# Side-chain replacements in a minibinder against an ATP-dependent RecD-like DNA helicase

A phenylalanine on a β-strand marked the site on the target, an ATP-dependent RecD-like DNA helicase, where several arginines accompanied a patch of hydrophobic residues. All structures were predicted, and every binding outcome was computed from them rather than measured.

Target sequence: MIAAQKNSRPAATSFICVLRRAAFVAPNSFYQVLYVQVLEAPFAKKQAEITVVGRFGQLKVGQAYRFIGYWQTRARFGNQFRAVDYQEVREDLHGQE

Starting binder, 81 residues in three helices: MENLSGEERRKREELMEYIYAMMSAMLAMIDDMVEEGFVEDAREFRRQLEEIEGREPSEEVARELMRLMIKYEERFAELRQ

A model of the two together, with the target as the first chain:
């Protein structure tokens, strides 16, 4: 790393979402690009669609996840959330009827 | 029921989404290389990605991106041992 990160790195953030679609899955599952819809996030509105990128195991469309990471913005303003960790949300109650 | 412009629009949109998804993955992958200290390799992949970003979406661009991703995976695996 030529330009070492400064000691005061932004803290990672997290949000909860529903996986809508895997737009790309690399061979050997090294990287996946996911389209998700926000359920709860400090930086995004409910129902916002967000692109999440990272290394994930086997994920299921329609299931809720918590992603931990940070935002990346390219010079061309392609916003994406780079996930460094994730958790399945076990309390995804679909109905109480 | 297919219209020439309607079907062309769908194919173009699917191709663009696929290309953008690969570019999104490549950006994160390049950052991973930088974070692990492989800055020279990351610079080369970034340059190649930038050249592709300037081109119109096409099947050829998608193939070039796929080749670049495969090269990245092989190279990163070699660097990590």
């Amino acid at each position: 790393m030529i330009a070492a990160q400064k000691n005061s790195r932004p803290a990672a953030t997290s949000f909860i979402c529903v996986l809508r679609r895997a737009a790309f899955v690399a061979p050997n599952s090294f990287y996946q690009v996911l389209y998700v819809q926000v359920l709860e996030a400090p930086f995004a509105k409910k129902q916002a669609e967000i692109t999440v990128v990272g290394r994930f195991g086997q994920l299921k469309v329609g299931q809720a996840y918590r992603f931990i990471g940070y935002w990346q913005t390219r010079a061309r303003f392609g916003n994406q959330f780079r996930a460094v960790d994730y958790q399945e949300v076990r309390e995804d109650l679909h109905g109480q009827e | 029921m297919e219209n020439l412009s309607g079907e062309e629009r769908r194919k173009r949109e699917e191709l663009m989404e696929y290309i953008y998804a690969m570019m999104s993955a490549m950006l994160a992958m390049i950052d991973d290389m930088v974070e692990e200290g492989f800055v020279e390799d990351a610079r080369e992949f970034r340059r190649q990605l930038e050249e592709i970003e300037g081109r119109e979406p096409s099947e050829e661009v998608a193939r070039e991106l796929m080749r670049l991703m495969i090269k990245y995976e092989e190279r990163f695996a070699e660097l990590r041992q």

Binder residues Y18, M22 and A25 of helix 1, with M66 and M69 of helix 3, initially surrounded that phenylalanine, target F24. Each mutant was made from and compared with the current lead, at first the starting binder.

## L27A

The L27A mutant was predicted to bind about as tightly as the current lead, which was retained. In helix 1, leucine had rested against target R74, whereas alanine only grazed target Q72 and R74. The leucine contact apparently contributed little.

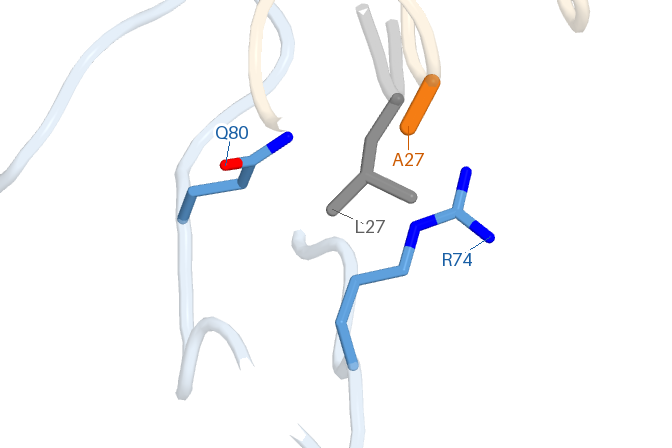
L27A beside target R74 and Q80, with the old side chain gray, the new one orange and target residues blue. In every panel, a dashed line is a polar contact in that particular model; some don't hold up in repeat predictions, and the text doesn't count them.

## A28E

For A28E, the computed strength of binding shrank, and the mutant was dropped. This helix 1 alanine had touched target V53, and the mutant could not be placed reliably. A longer, charged side chain probably suited that nonpolar contact poorly.

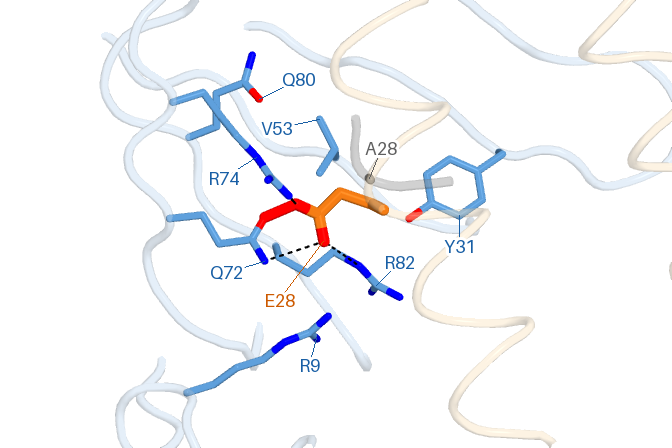
A28E among target residues including Y31, V53 and R82.

## L27E/V39Y/E53Q

With L27E/V39Y/E53Q applied, predicted binding was roughly maintained, and the lead stayed. Binder E27 formed a salt bridge with target R74. In helix 2, Q53 lost the bridge to target R76 and merely brushed that residue and target F77, while position 39 made no lasting contact before or after. The two bridges may have offset each other, or both may have mattered little.

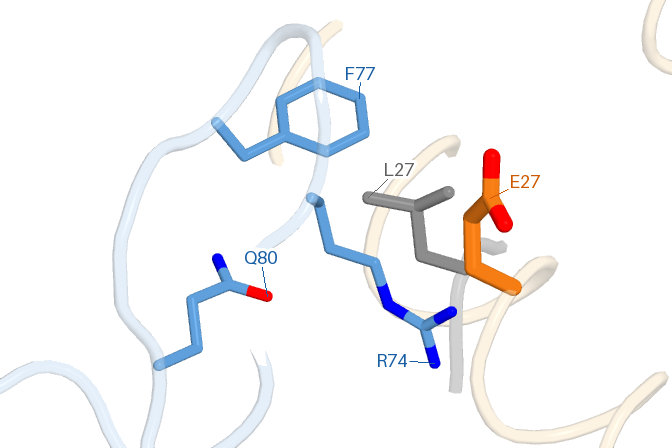
L27E beside target R74, F77 and Q80.

## A25E

There was reason to expect that A25E made binding much weaker, and it was discarded. Binder A25 had sat against target F24, and no dependable arrangement emerged with glutamate. Burying a carboxylate in so small a hydrophobic space was probably costly.

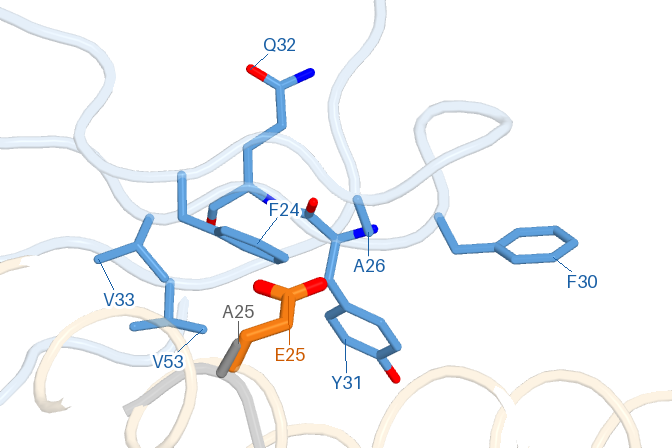
A25E laid onto the earlier design's pose, near target F24, Y31 and V33.

## A25Y

In the computational screen, A25Y was predicted to weaken binding greatly and was not kept. The alanine's contact with target F24 again gave way to an uncertain complex. Since an aromatic ring fared poorly too, limited room offered an explanation for both replacements.

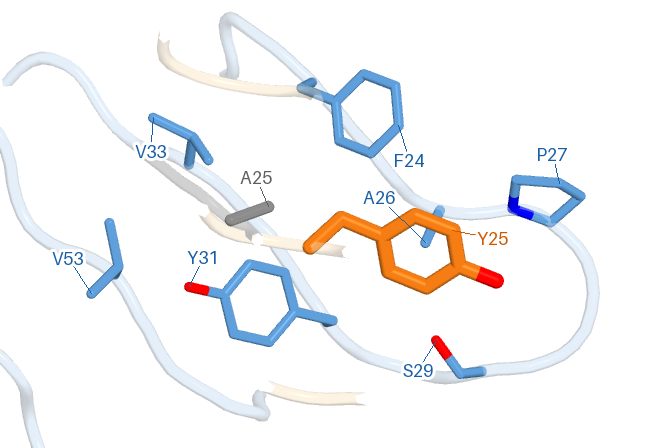
A25Y among target residues including F24, A26 and Y31.

## A21I

Given A21I, the model expected diminished binding, so alanine stayed. It had nestled from helix 1 against target A23 and V33, whereas the mutant's position was unresolved. The β-branched isoleucine may have crowded this close approach.

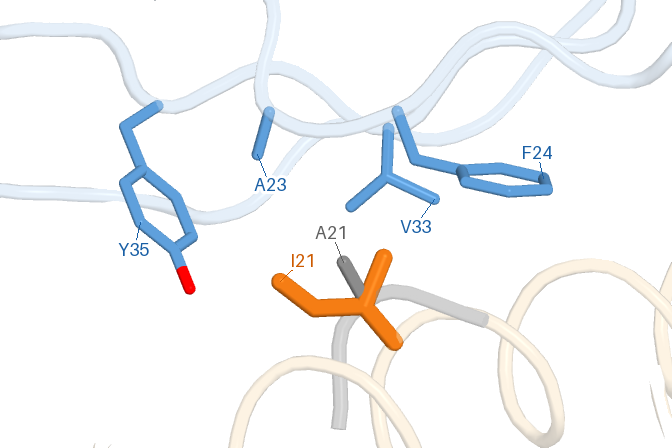
A21I facing target A23, F24, V33 and Y35.

## A21E

The A21E mutant was predicted to bind far less tightly than the current lead and was set aside. No reliable binding mode replaced the alanine's fit against target A23 and V33. Glutamate added both bulk and a charge that those nonpolar neighbours presumably could not compensate.

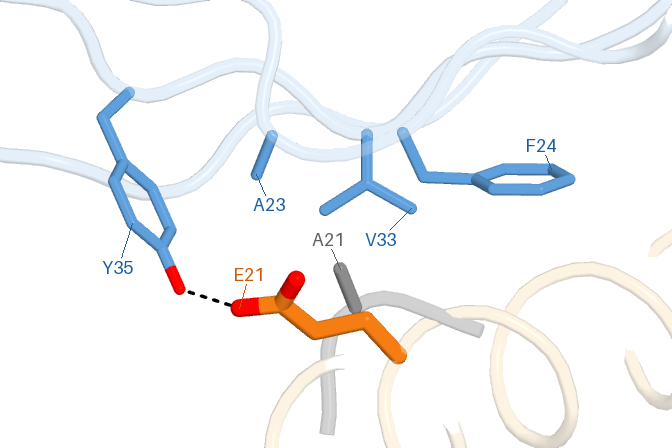
A21E near target A23, F24, V33 and Y35.

## A28R/V34K/M66F

For A28R/V34K/M66F, modelled binding strength fell sharply, and none of the replacements was kept. Binder A28 had contacted target V53, binder M66 had contacted target F24, and V34 in helix 1 had lacked a stable partner. The mutant's placement was uncertain. Crowding at position 28 or 66 was plausible, but the effects could not be separated.

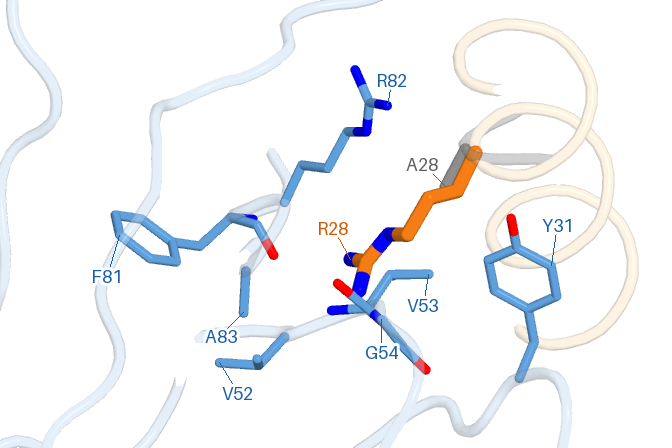
A28R laid onto the earlier design's pose, near target Y31, V53 and R82.

## S24Q

With S24Q applied, binding was predicted to hold about level, leaving the lead in place. The helix 1 serine had hydrogen-bonded to target Q80, while glutamine instead lay against target V33 and F77. The new packing may have just repaid the lost bond.

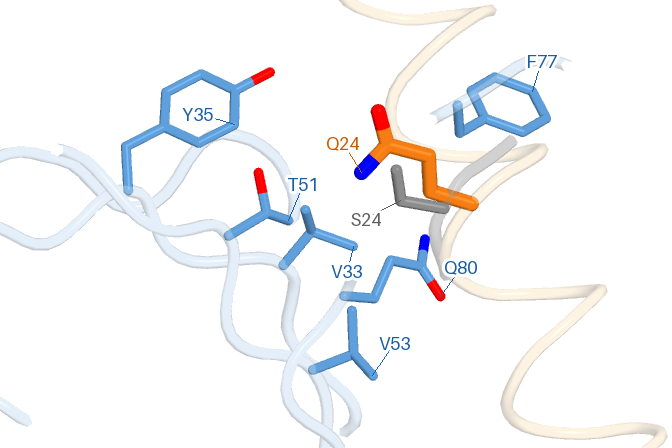
S24Q among target residues including V33, F77 and Q80.

## E35K

E35K was expected to make binding neither appreciably stronger nor weaker, and was not adopted. A salt bridge from helix 1 to target R82 became a pairing of like charges. Binder A28 also shifted from target V53 to Y31, and binder E73 gained a hydrogen bond to target N28. The bridge was perhaps dispensable, or these adjustments compensated.

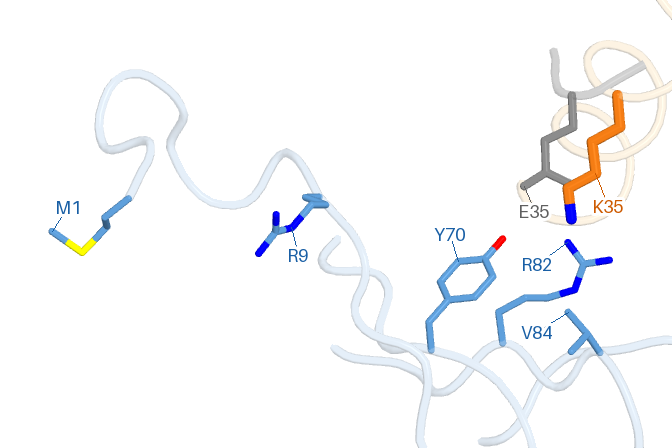
E35K near target R9, Y70 and R82.

## S24L

In the screen, S24L was predicted to strengthen binding greatly, and this mutant became the current lead. Leucine gave up the serine's hydrogen bond to target Q80 and packed against target V33, F77 and Q80. Binder Y20 gained a hydrogen bond to the backbone of target F77, and binder E53 gained packing with the same residue, while binder A28 lost target V53. Glutamine had also reached target V33 and F77, so leucine's advantage probably lay in covering them without burying a polar amide.

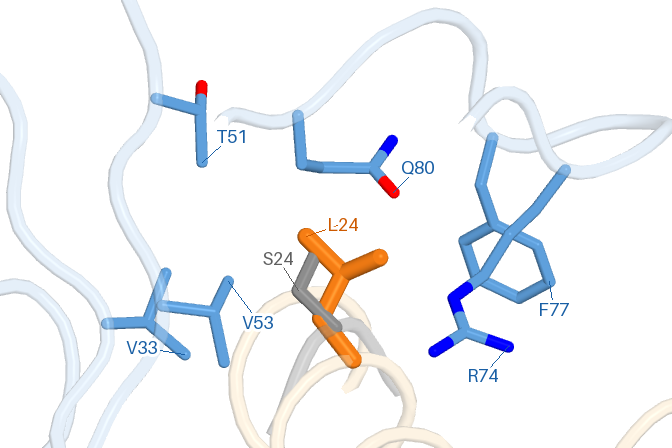
S24L beside target V33, V53, F77 and Q80.

## A21L

Given A21L, the model expected weaker binding than for the new lead, and alanine was retained. Leucine kept the contacts with target A23 and V33 and added target F24 and Y35, while binder E35 gained a bridge to target R82. However, binder M66 lost target F24, and binder E73 lost a hydrogen bond to target S29. The extra bulk may have eased helix 3 away from the target.

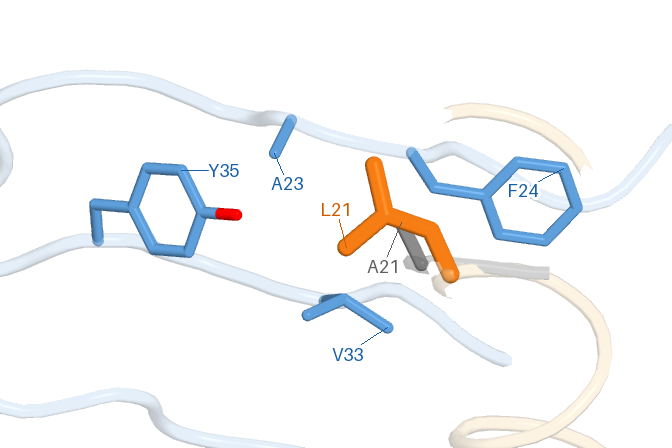
A21L facing target A23, F24, V33 and Y35.

## A21M

The A21M mutant was computed to bind far less tightly than the current lead and was rejected. Like leucine, methionine reached beyond target A23 and V33 to F24 and Y35. Binder E35 again bridged to target R82, and binder M66 again left target F24. Crowding remained plausible, although the contacts did not explain the larger loss.

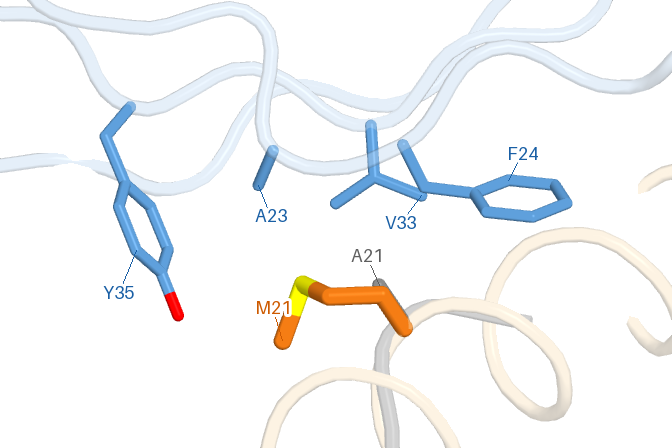
A21M beside target A23, F24, V33 and Y35.

## A25G/M29R/E53L

For A25G/M29R/E53L, predicted binding strength dropped steeply, and the lead was unchanged. Binder A25 had met target F24, M29 in helix 1 had met target Y31, and binder E53 had touched target R76 and F77, forming a salt bridge with the former. The mutant yielded no trustworthy complex. Glycine could have loosened the helix, arginine disturbed hydrophobic packing, or leucine cost the bridge, but none was tested alone.

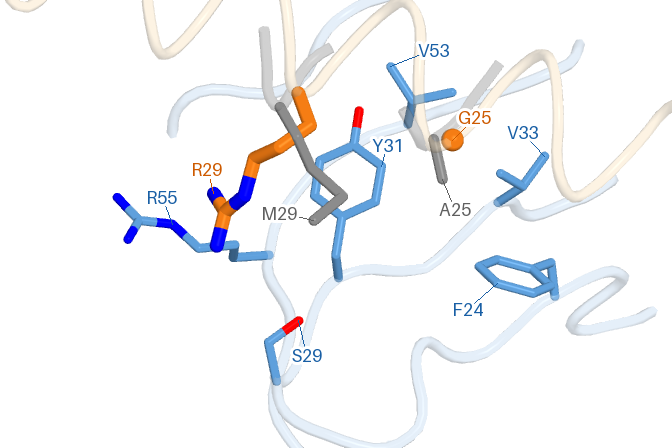
M29R and A25G near target F24, Y31 and R55.

## N3G/L27Y/G54E

With N3G/L27Y/G54E applied, modelled binding was enhanced, and all three replacements joined S24L in the current lead. Binder positions 3 in helix 1 and 54 in helix 2 made no persistent target contact in either form. Binder Y27, like the leucine before it, lay against target R74 and F77, where a ring could favor cation–π and aromatic interactions. In helix 3, I70 and E73 gained contact with target P27, and E73 hydrogen-bonded to the backbone of target N28. No mutant isolated which replacement was responsible.

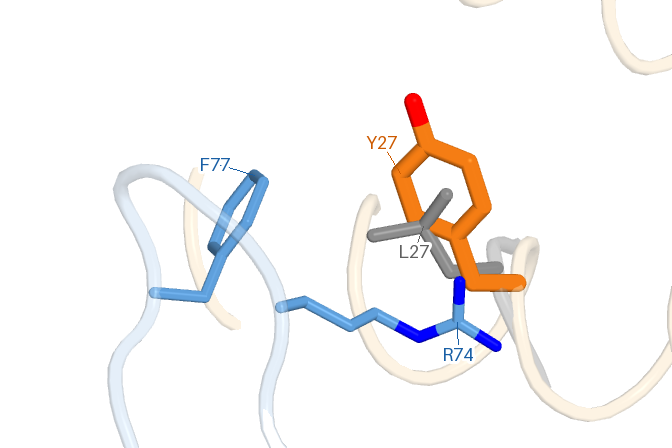
L27Y beside target R74 and F77.

## M22R

There was reason to expect that M22R made binding much weaker, and it was not carried forward. Arginine still touched target F24, as methionine had, but binder Y18 and M66 both lost that ring. Binder D31 exchanged a hydrogen bond to target Q72 for a salt bridge with target R82. The new charge probably disrupted the hydrophobic cluster.

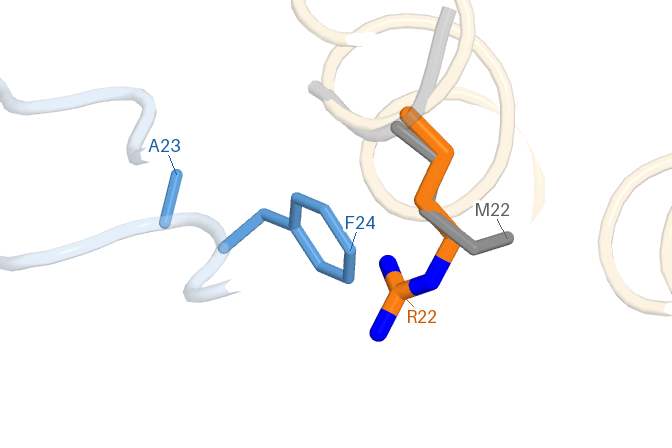
M22R beside target A23 and F24.

## The final design and what the target favored

The best design carried N3G/S24L/L27Y/G54E. It was predicted to bind far more strongly than the start, with a confidently modelled interface.

Final sequence: MEGLSGEERRKREELMEYIYAMMLAMYAMIDDMVEEGFVEDAREFRRQLEEIEEREPSEEVARELMRLMIKYEERFAELRQ

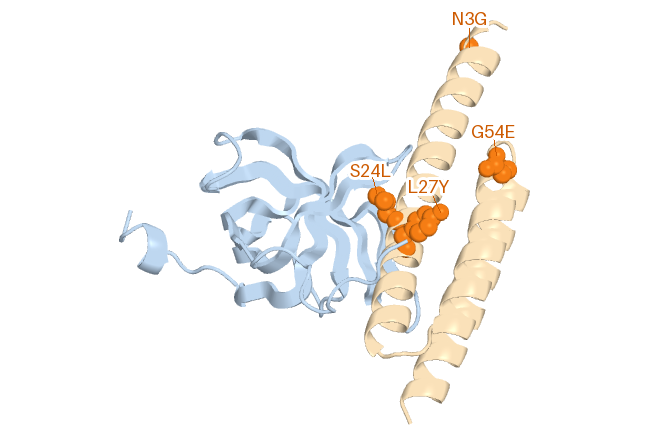
The final complex, with the target pale blue, the binder pale orange and side chains differing from the start as orange spheres.

The predictions favored a hydrophobic enclosure of target F24 by binder Y18, M22, A25, M66 and M69, together with leucine at binder position 24 to cover target V33 and F77. Tyrosine at binder position 27 fitted against target R74 and F77, although its benefit was seen only in combination. Polar contacts from binder D31, D32, E35, E53 and E73 completed the interface, but mutants lacking the salt bridge at 35 or 53 showed little computed change.

Alanine was preferred at binder positions 21, 25 and 28, where helix 1 ran close to the target's strands and every larger residue tried lowered predicted binding. The models thus argued against bulk or charge at those three positions, and against arginine at position 22, within the cluster around target F24.